# Fitting a minibinder to a bacterial four-helix bundle protein

The target is a four-helix bundle protein from bacteria, and the sequence used here may be a single domain of it.

Target sequence: MDNTAEGFDDTSSKEFIKFLGYSLRSCSEVQSQLYRALDCQYVTNEEFSRPYELAGDCRGQIKAFRGYLRKRDKG

Starting minibinder, 92 residues: DEEKKEEVKRFLKKIEEAAEDFEKKFIKAARLRVAPKKPPPSPYGKYDDDDDDDIEEILELFGKIKKKVPEFVLELYKLLERKLEEIIEEEE

A model of the two together, with the target as the first chain:
Amino acid sequence: MDNTAEGFDDTSSKEFIKFLGYSLRSCSEVQSQLYRALDCQYVTNEEFSRPYELAGDCRGQIKAFRGYLRKRDKG
Amino acid sequence: DEEKKEEVKRFLKKIEEAAEDFEKKFIKAARLRVAPKKPPPSPYGKYDDDDDDDIEEILELFGKIKKKVPEFVLELYKLLERKLEEIIEEEE
Repeated sequence: MDNTAEGFDDTSSKEFIKFLGYSLRSCSEVQSQLYRALDCQYVTNEEFSRPYELAGDCRGQIKAFRGYLRKRDKG
Repeated sequence: DEEKKEEVKRFLKKIEEAAEDFEKKFIKAARLRVAPKKPPPSPYGKYDDDDDDDIEEILELFGKIKKKVPEFVLELYKLLERKLEEIIEEEE
């Protein structure tokens, strides 16, 4: 029931940051699976490159944003 | 040959599951993005507070991620469809 509380300050921000972190891990897993598929030759370099690059973009943007939020939170 | 097709299908499924997990976790984060409540705007309040700029930057950066995520997922699904189609064509 505490999850129904409307503590918007620290609780919402911390959970937002936490789920962004979970998103980073899932994005890295996609990159790992794409690379394994490339290594096993299940996909070509052309098929691999675009989704891998987009995954890297997502991961980098989420990581930078999460880092920004964590610095703001501390100070 | 049949064993190879099953391996490829297994890898495609792992990619799909990871993409779905990413979407679910990102959507959960987006739903938790209840913007920190600003003080209610006051007719007597002052607007030289830098907190508004920080909130706007947070929303803008998150907005960029929200646009990039569907593009990434779309490209993954296009890859999945293409590889499945290739498997069917090589059934010949």

The site runs along the target's helices. Phe16, Phe19, Phe65 and Tyr68 form an aromatic patch at one end, Cys27, Val30, Leu54, Cys58 and Ile62 line the middle, and a loop carrying Tyr42 and Val43 lies at the other end. The binder covers this surface with two helices joined by a long loop.

Every structure and binding outcome here is computed, and none has been measured. Each mutant carries one or two replacements in the binder and is compared with the parent, the best design up to that point.

## The aromatic patch and the middle of the site

The first mutant has leucine in place of Phe62 and leucine in place of Glu71, both on the second helix. In the parent, Phe62 rests against the target's Phe16 and Phe65, while Glu71 grazes target Leu54. Predicted binding is reduced, and the mutant has no reliable placement on the target. Losing a ring from an aromatic cluster is a plausible cause, though the two replacements cannot be separated.

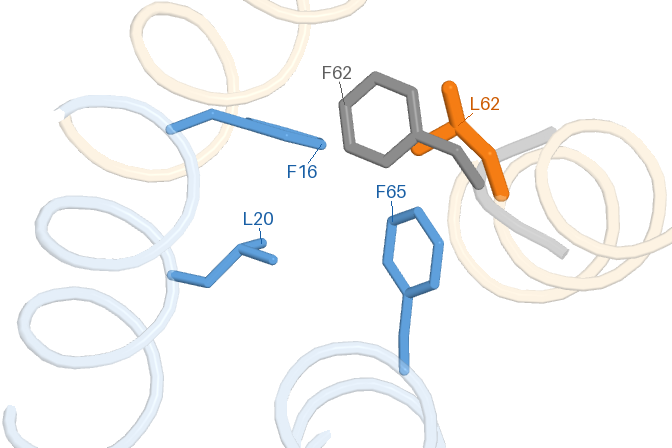
Leucine in place of binder Phe62, with the old side chain gray, the new one orange, and target Phe16, Leu20 and Phe65 blue. Each close-up shows one of several predicted models, with close polar atoms joined by dashes; the text follows the consensus of the predictions, so the two can differ.

Next come phenylalanine in place of Leu32 and threonine in place of Val69. Leu32, in the loop, contacts target Glu15, Phe16 and Phe19; Val69, on the second helix, only brushes target Cys58. This mutant comes out behind in the prediction, its position uncertain. The larger ring may crowd the patch, or threonine's hydroxyl may sit poorly in nonpolar surroundings.

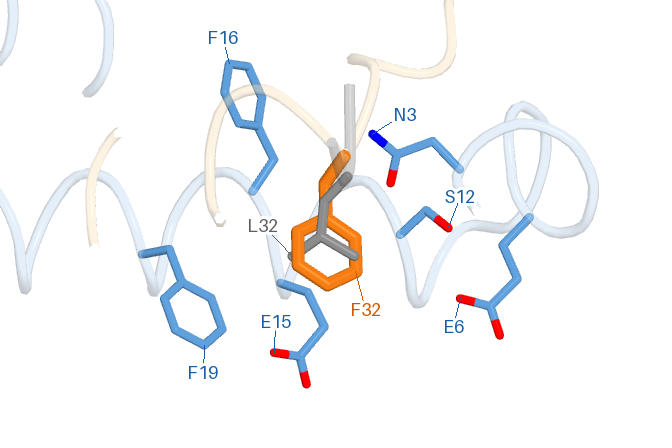
Phenylalanine in place of binder Leu32, shown with target residues including Glu15, Phe16 and Phe19.

Tryptophan in place of Phe72 is paired with serine in place of Leu79, both on the second helix. Phe72 sits among target Cys27, Val30, Leu54, Ala55 and Cys58, and Leu79 leans on target Val43 and Glu47. Computed binding goes down sharply, and no dependable complex emerges. Tryptophan may be too large for that pocket, while serine offers little of leucine's nonpolar surface.

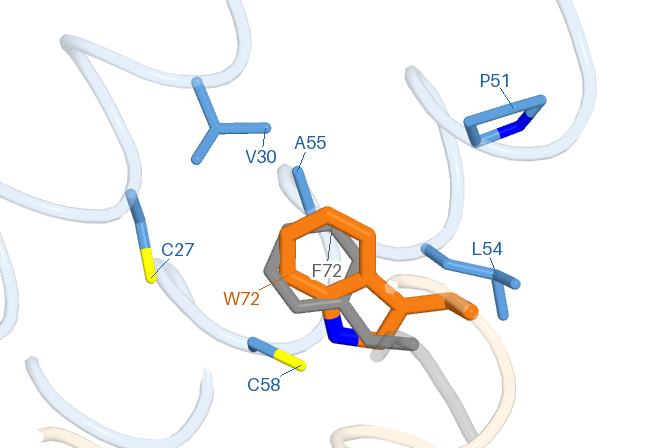
Tryptophan in place of binder Phe72, amid target Cys27, Val30, Pro51, Leu54, Ala55 and Cys58.

## Around target Tyr42 and Phe65

Phenylalanine in place of Lys4 alters the start of the first helix, where the lysine lies against target Tyr42. Predicted binding is reduced. The model cannot place this mutant with confidence, so there are no contacts to explain why the ring fares poorly in this parent.

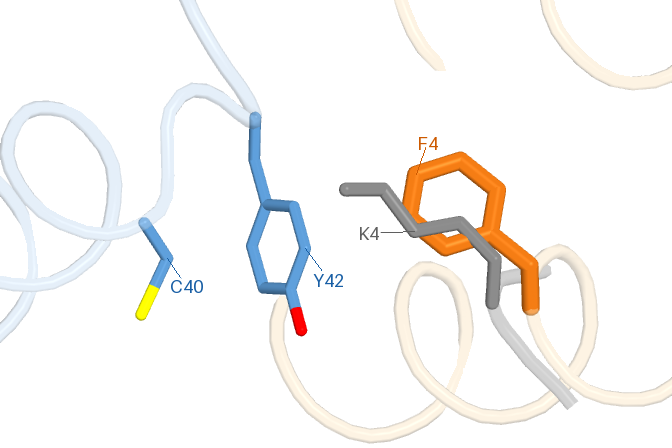
Phenylalanine in place of binder Lys4, beside target Cys40 and Tyr42.

The next mutant has lysine in place of Pro40 and leucine in place of Ile65. Pro40 is a loop residue with no lasting target contact, and Ile65, on the second helix, touches target Gln61, Ile62 and Phe65. Computed binding goes up, and both replacements pass into the new parent.

Leu65 keeps the same partners, and Lys40 makes no regular contact. Binder Lys68 now reaches target Leu54 and binder Glu71 forms a salt bridge with target Arg50, while binder Ala18 leaves target Val30 and binder Asp54 loses its bridge to target Arg72. Leucine suits a helix better than beta-branched isoleucine and may let it settle differently, but Lys40 could also contribute.

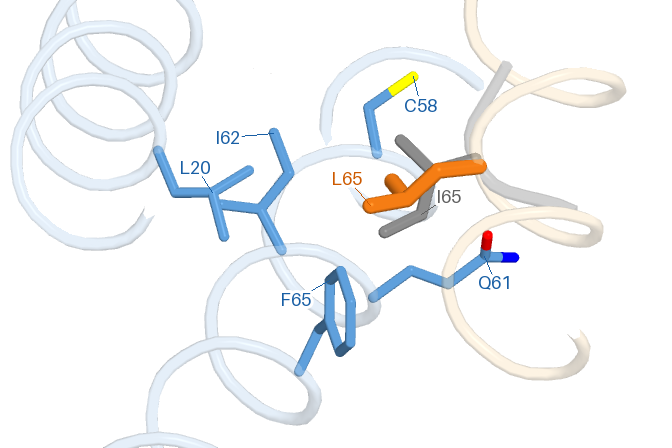
Leucine in place of binder Ile65, with target residues including Gln61, Ile62 and Phe65.

Phenylalanine in place of Ala29 comes with isoleucine in place of Leu79. Ala29, late in the first helix, is tucked against target Phe16, and Leu79 still meets target Val43 and Glu47. The pair comes out far behind in the prediction, with no trustworthy arrangement of the chains. There may be no room for a ring at position 29, or position 79 may need leucine's shape.

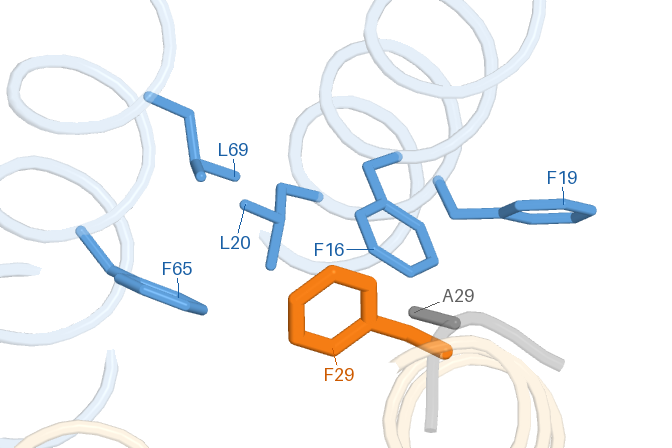
Phenylalanine in place of binder Ala29, shown with target Phe16, Phe19, Leu20, Phe65 and Leu69.

On the first helix, arginine in place of Glu7 accompanies glutamine in place of Val8. Both old residues engage target Tyr42, Glu7 through a hydrogen bond and Val8 through packing. Predicted binding is improved, and this mutant becomes the parent.

Arg7 hardly reaches the tyrosine, but Gln8 lies against it and hydrogen-bonds to its backbone. Binder Ile15 and Phe72 gain contacts with target Leu34 and Cys27, respectively, and the bridge to target Arg72 returns. The bridge to target Arg50 goes, as does binder Phe11's contact with target Ala37. Loops often leave backbone groups free for an amide to pair with, which makes Gln8 a plausible contributor, although it is not tested alone.

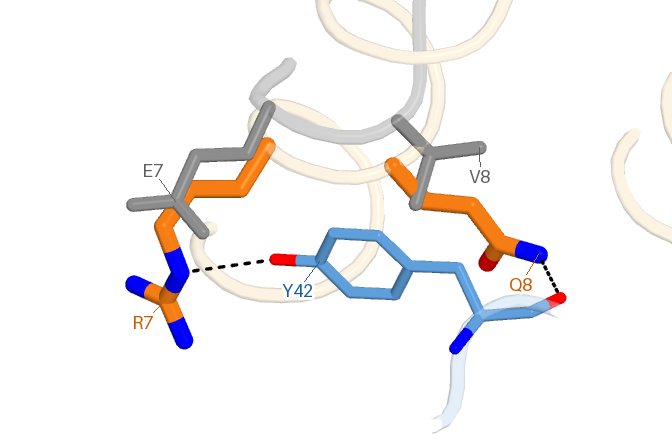
Glutamine in place of binder Val8 and arginine in place of binder Glu7, next to target Tyr42.

## Around target Ser23 and the charged rim

Lysine in place of Phe22 is combined with glutamine in place of Glu75. From the first helix, Phe22 contacts target Ser23, Ser26, Cys27, Cys58 and Ile62; from the second, Glu75 contacts target Arg50 and Leu54. Computed binding goes down steeply, leaving the binder's position unresolved. A charge where an enclosed ring used to be is the likelier problem, though Gln75 may share the cost.

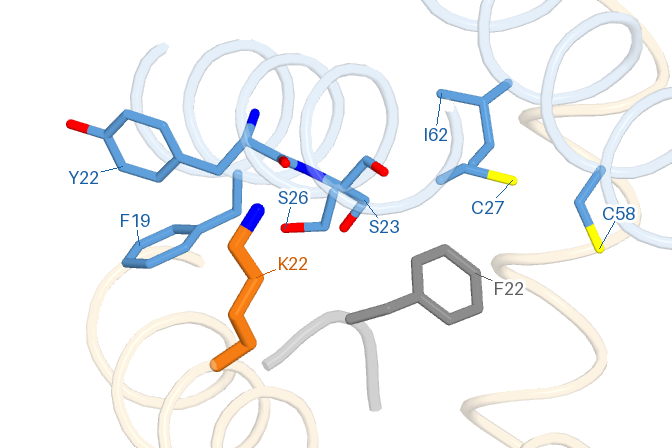
Lysine in place of binder Phe22, with the mutant laid onto the parent's pose near target residues including Ser23, Cys27 and Ile62.

Another mutant has isoleucine in place of Phe26 and arginine in place of Glu86. Phe26, on the first helix, has a backbone hydrogen bond with target Ser23, and Glu86, on the second, sits near the like charge of target Glu47. Predicted binding is greatly reduced, and the modelled complex is unreliable. Arginine would be expected to relieve that repulsion, so suspicion falls on losing the ring, without proof.

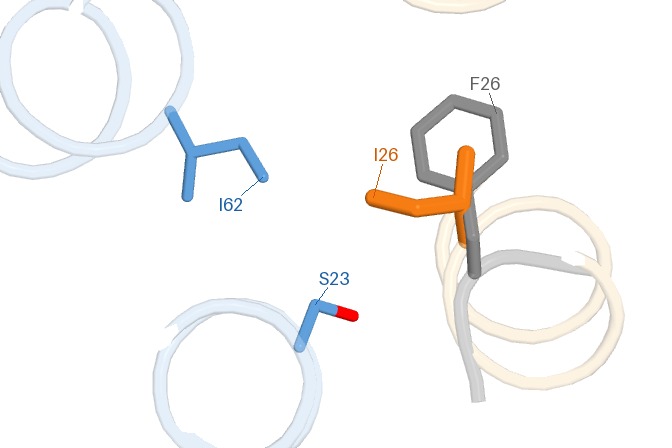
Isoleucine in place of binder Phe26, with target Ser23 and Ile62.

## The binder's loop and the ends of the site

Glutamate in place of Pro36 changes a loop residue that has no consistent contact with the target. The mutant comes out behind in the prediction. Glu36 touches target Ser12, but binder Ile15 and Phe72 lose target Leu34 and Cys27, respectively. Proline restricts the backbone, and its hold on the loop's shape may be worth more than the added contact.

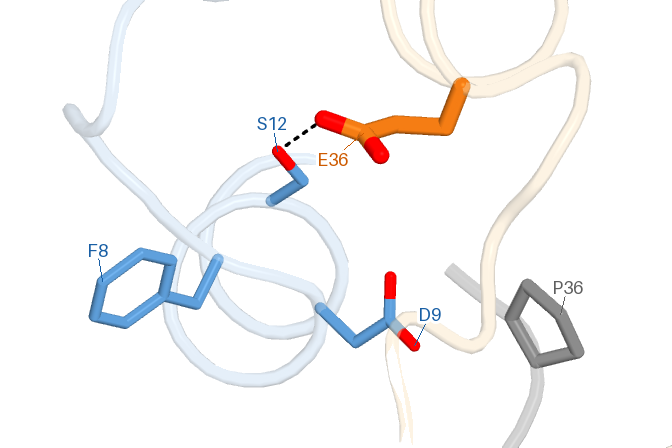
Glutamate in place of binder Pro36, with the parent laid onto the new pose beside target Phe8, Asp9 and Ser12.

Isoleucine in place of Leu32 reshapes the loop side chain that meets target Glu15, Phe16 and Phe19. Predicted binding is essentially unchanged, and the parent stays. Ile32 keeps those partners and adds target Ser12. The bridge to target Arg50 reappears, while binder Lys14 and Phe72 part from target Gln33 and Cys27, respectively. A nonpolar side chain of the same size apparently serves about as well.

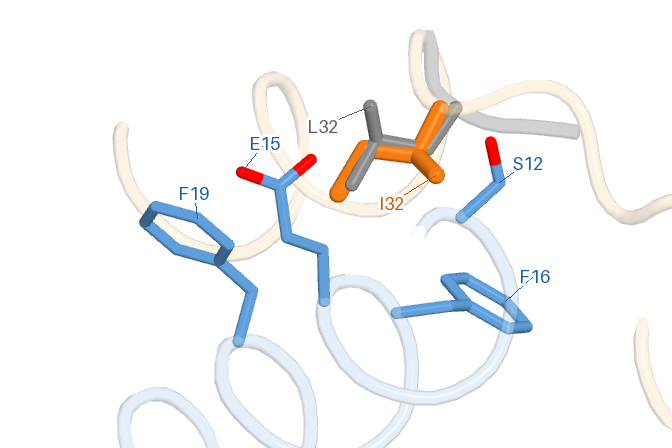
Isoleucine in place of binder Leu32, alongside target Ser12, Glu15, Phe16 and Phe19.

Threonine in place of Lys4 revisits the start of the first helix, where the lysine now only skims target Tyr42. The mutant comes out about level in the prediction and is not kept. Thr4 touches the tyrosine just as lightly, and binder Phe72 loses target Cys27. Neither lysine nor threonine seems to contribute much here.

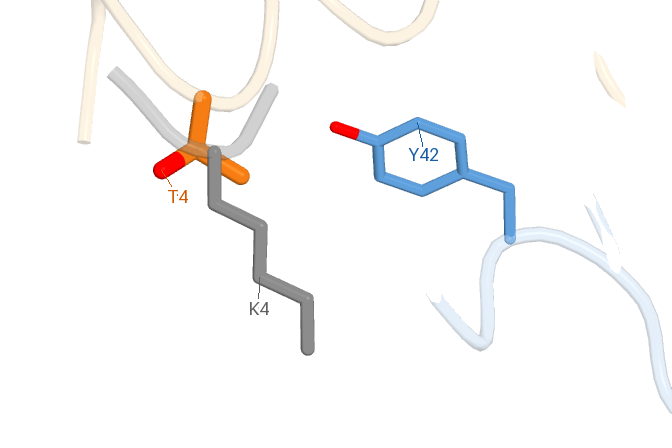
Threonine in place of binder Lys4, shown with target Tyr42.

## The central pocket and the edge at target Phe19

Tyrosine in place of Phe72 adds a hydroxyl to the ring surrounded by target Cys27, Val30, Leu54, Ala55 and Cys58. Computed binding goes down by a wide margin, and the model finds no convincing fit. The pocket probably offers neither room nor a hydrogen-bond partner for the hydroxyl. A tight pocket would also fit the earlier mutant containing tryptophan.

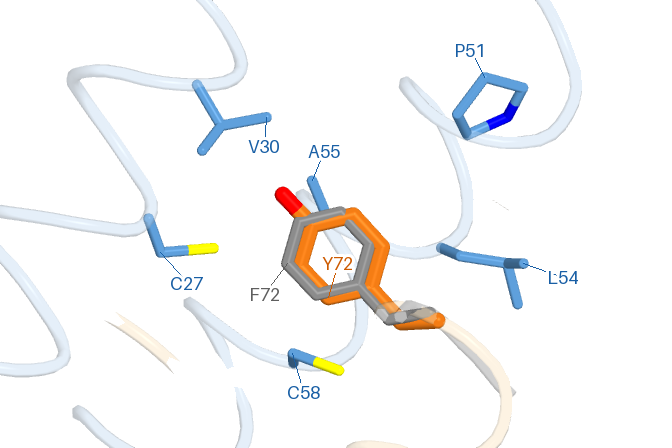
Tyrosine in place of binder Phe72, among target Cys27, Val30, Pro51, Leu54, Ala55 and Cys58.

Proline in place of Lys28 is tried with lysine in place of Arg33. Lys28, on the first helix, rests on target Phe19, and Arg33, in the loop, on target Phe8. Predicted binding is reduced.

Neither new residue keeps a stable contact. Binder Leu32 and Lys68 also lose target Phe16 and Cys58, respectively, although the second helix gains interactions with target Arg50, Gln61 and Tyr68. Proline may distort the end of the first helix, and lysine lacks the flat guanidinium group that lets arginine lie on a ring.

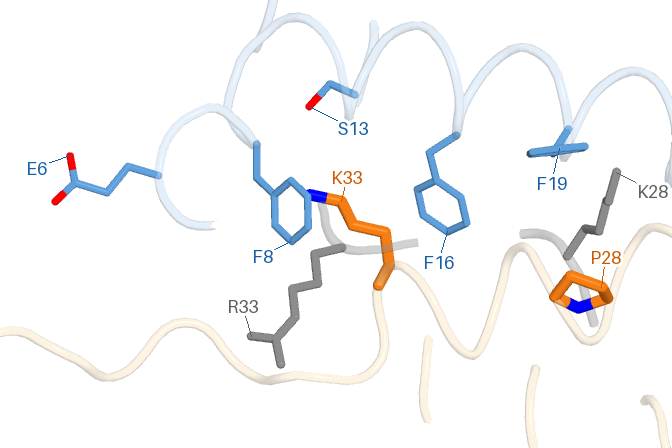
Lysine in place of binder Arg33 and proline in place of binder Lys28, with target residues including Phe8, Phe16 and Phe19.

## Around target Tyr42 and Tyr68

Leucine in place of Phe11 and lysine in place of Ile15 alter neighbouring turns of the first helix. Phe11 touches target Arg36 and Tyr42, and Ile15 touches target Gln33 and Leu34. In the prediction this mutant comes out far behind, without a well-defined position on the target. Shrinking one nonpolar side chain and charging the next probably disrupts the helix's contact face, though their shares are unknown.

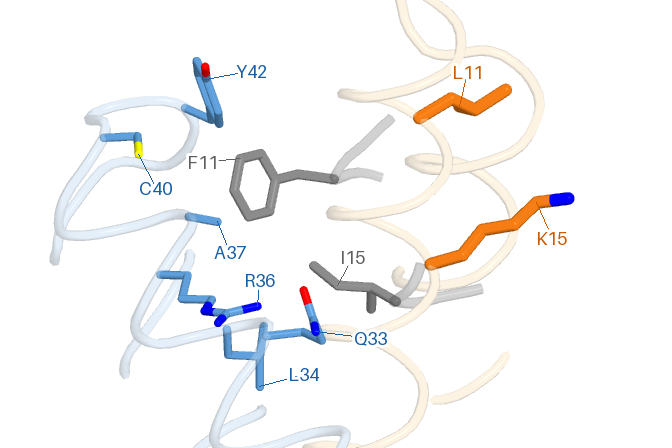
Lysine in place of binder Ile15 and leucine in place of binder Phe11, laid onto the parent's pose near target residues including Gln33, Leu34, Arg36 and Tyr42.

On the second helix, tyrosine in place of Asp51 joins arginine in place of Leu61. Asp51 has no persistent target contact, while Leu61 lies against target Phe65 and Tyr68. Computed binding goes up, making this the parent.

Arg61 retains both aromatic partners, and Tyr51 still finds no regular one. Binder Phe11 regains target Ala37 and the bridge to target Arg50 returns, while binder Lys14, Ile15 and Phe72 lose target Gln33, Leu34 and Cys27, respectively. Arginine can cover a ring while keeping its charge in water, but the contacts do not clearly explain the gain or assign it to either replacement.

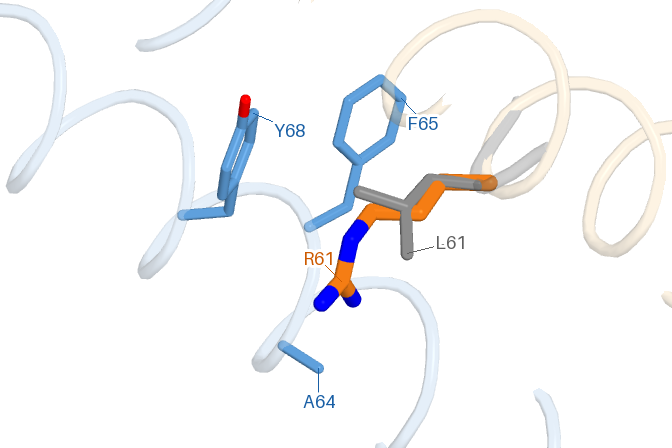
Arginine in place of binder Leu61, beside target Ala64, Phe65 and Tyr68.

Phenylalanine in place of Lys4 is now tried in this parent, where the lysine has no sustained contact with the target. Predicted binding is improved, and the replacement is kept. Phe4 settles against target Tyr42, and binder Val34 gains contact with target Leu69. Ring-to-ring packing is a likely reason. Since the same replacement sets the starting design back, its value seems to depend on the intervening changes, perhaps the nearby Arg7 and Gln8 of the binder.

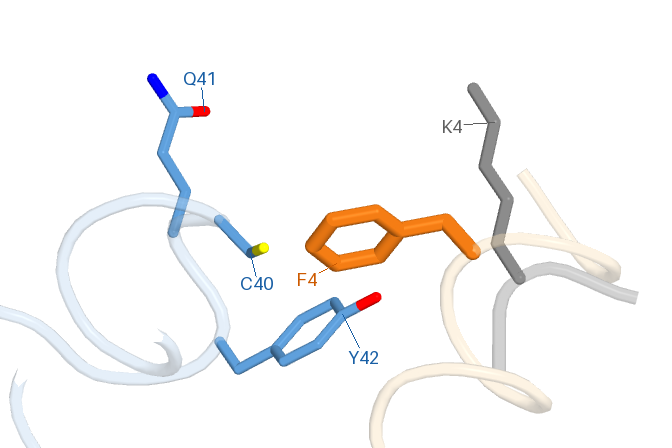
Phenylalanine in place of binder Lys4, with target Cys40, Gln41 and Tyr42.

## The whole interface

The best design carries Phe4, Arg7, Gln8, Lys40, Tyr51, Arg61 and Leu65. It comes out far ahead of the start in the prediction, with a confidently modelled interface.

Final sequence: DEEFKERQKRFLKKIEEAAEDFEKKFIKAARLRVAPKKPKPSPYGKYDDDYDDDIEEILERFGKLKKKVPEFVLELYKLLERKLEEIIEEEE

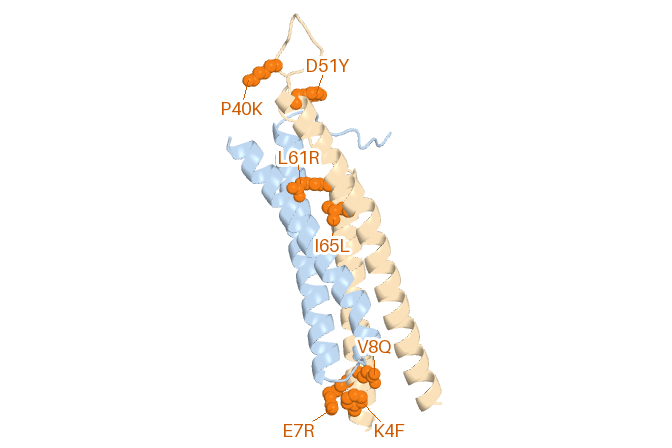
The final complex, with the target pale blue, the binder pale orange, and side chains that differ from the start as orange spheres.

The predictions favor a nonpolar, closely fitted centre. The clearest case is phenylalanine at binder position 72, in the pocket around target Val30, Leu54 and Cys58. Binder Phe11, Ile15, Phe22, Phe26, Ala29, Phe62 and Leu79 also appear worth keeping, and leucine appears to suit position 65, though this evidence comes from paired replacements.

Around target Tyr42, the favored binder combines glutamine at position 8, bonding to the backbone, with phenylalanine at position 4, which helps only in the later parent. At the aromatic patch, binder position 32 accepts leucine or isoleucine, and position 61 accommodates arginine. Along the rim of the final model, binder Asp54, Lys68, Glu71 and Lys83 form salt bridges with target Arg72, Asp57, Arg50 and Glu47, respectively.

The predictions disfavor a larger or hydroxyl-bearing ring at binder position 72 and glutamate in place of Pro36. Less directly, they argue against lysine at positions 15 and 22, proline at 28, and bulky rings at 29 and 32.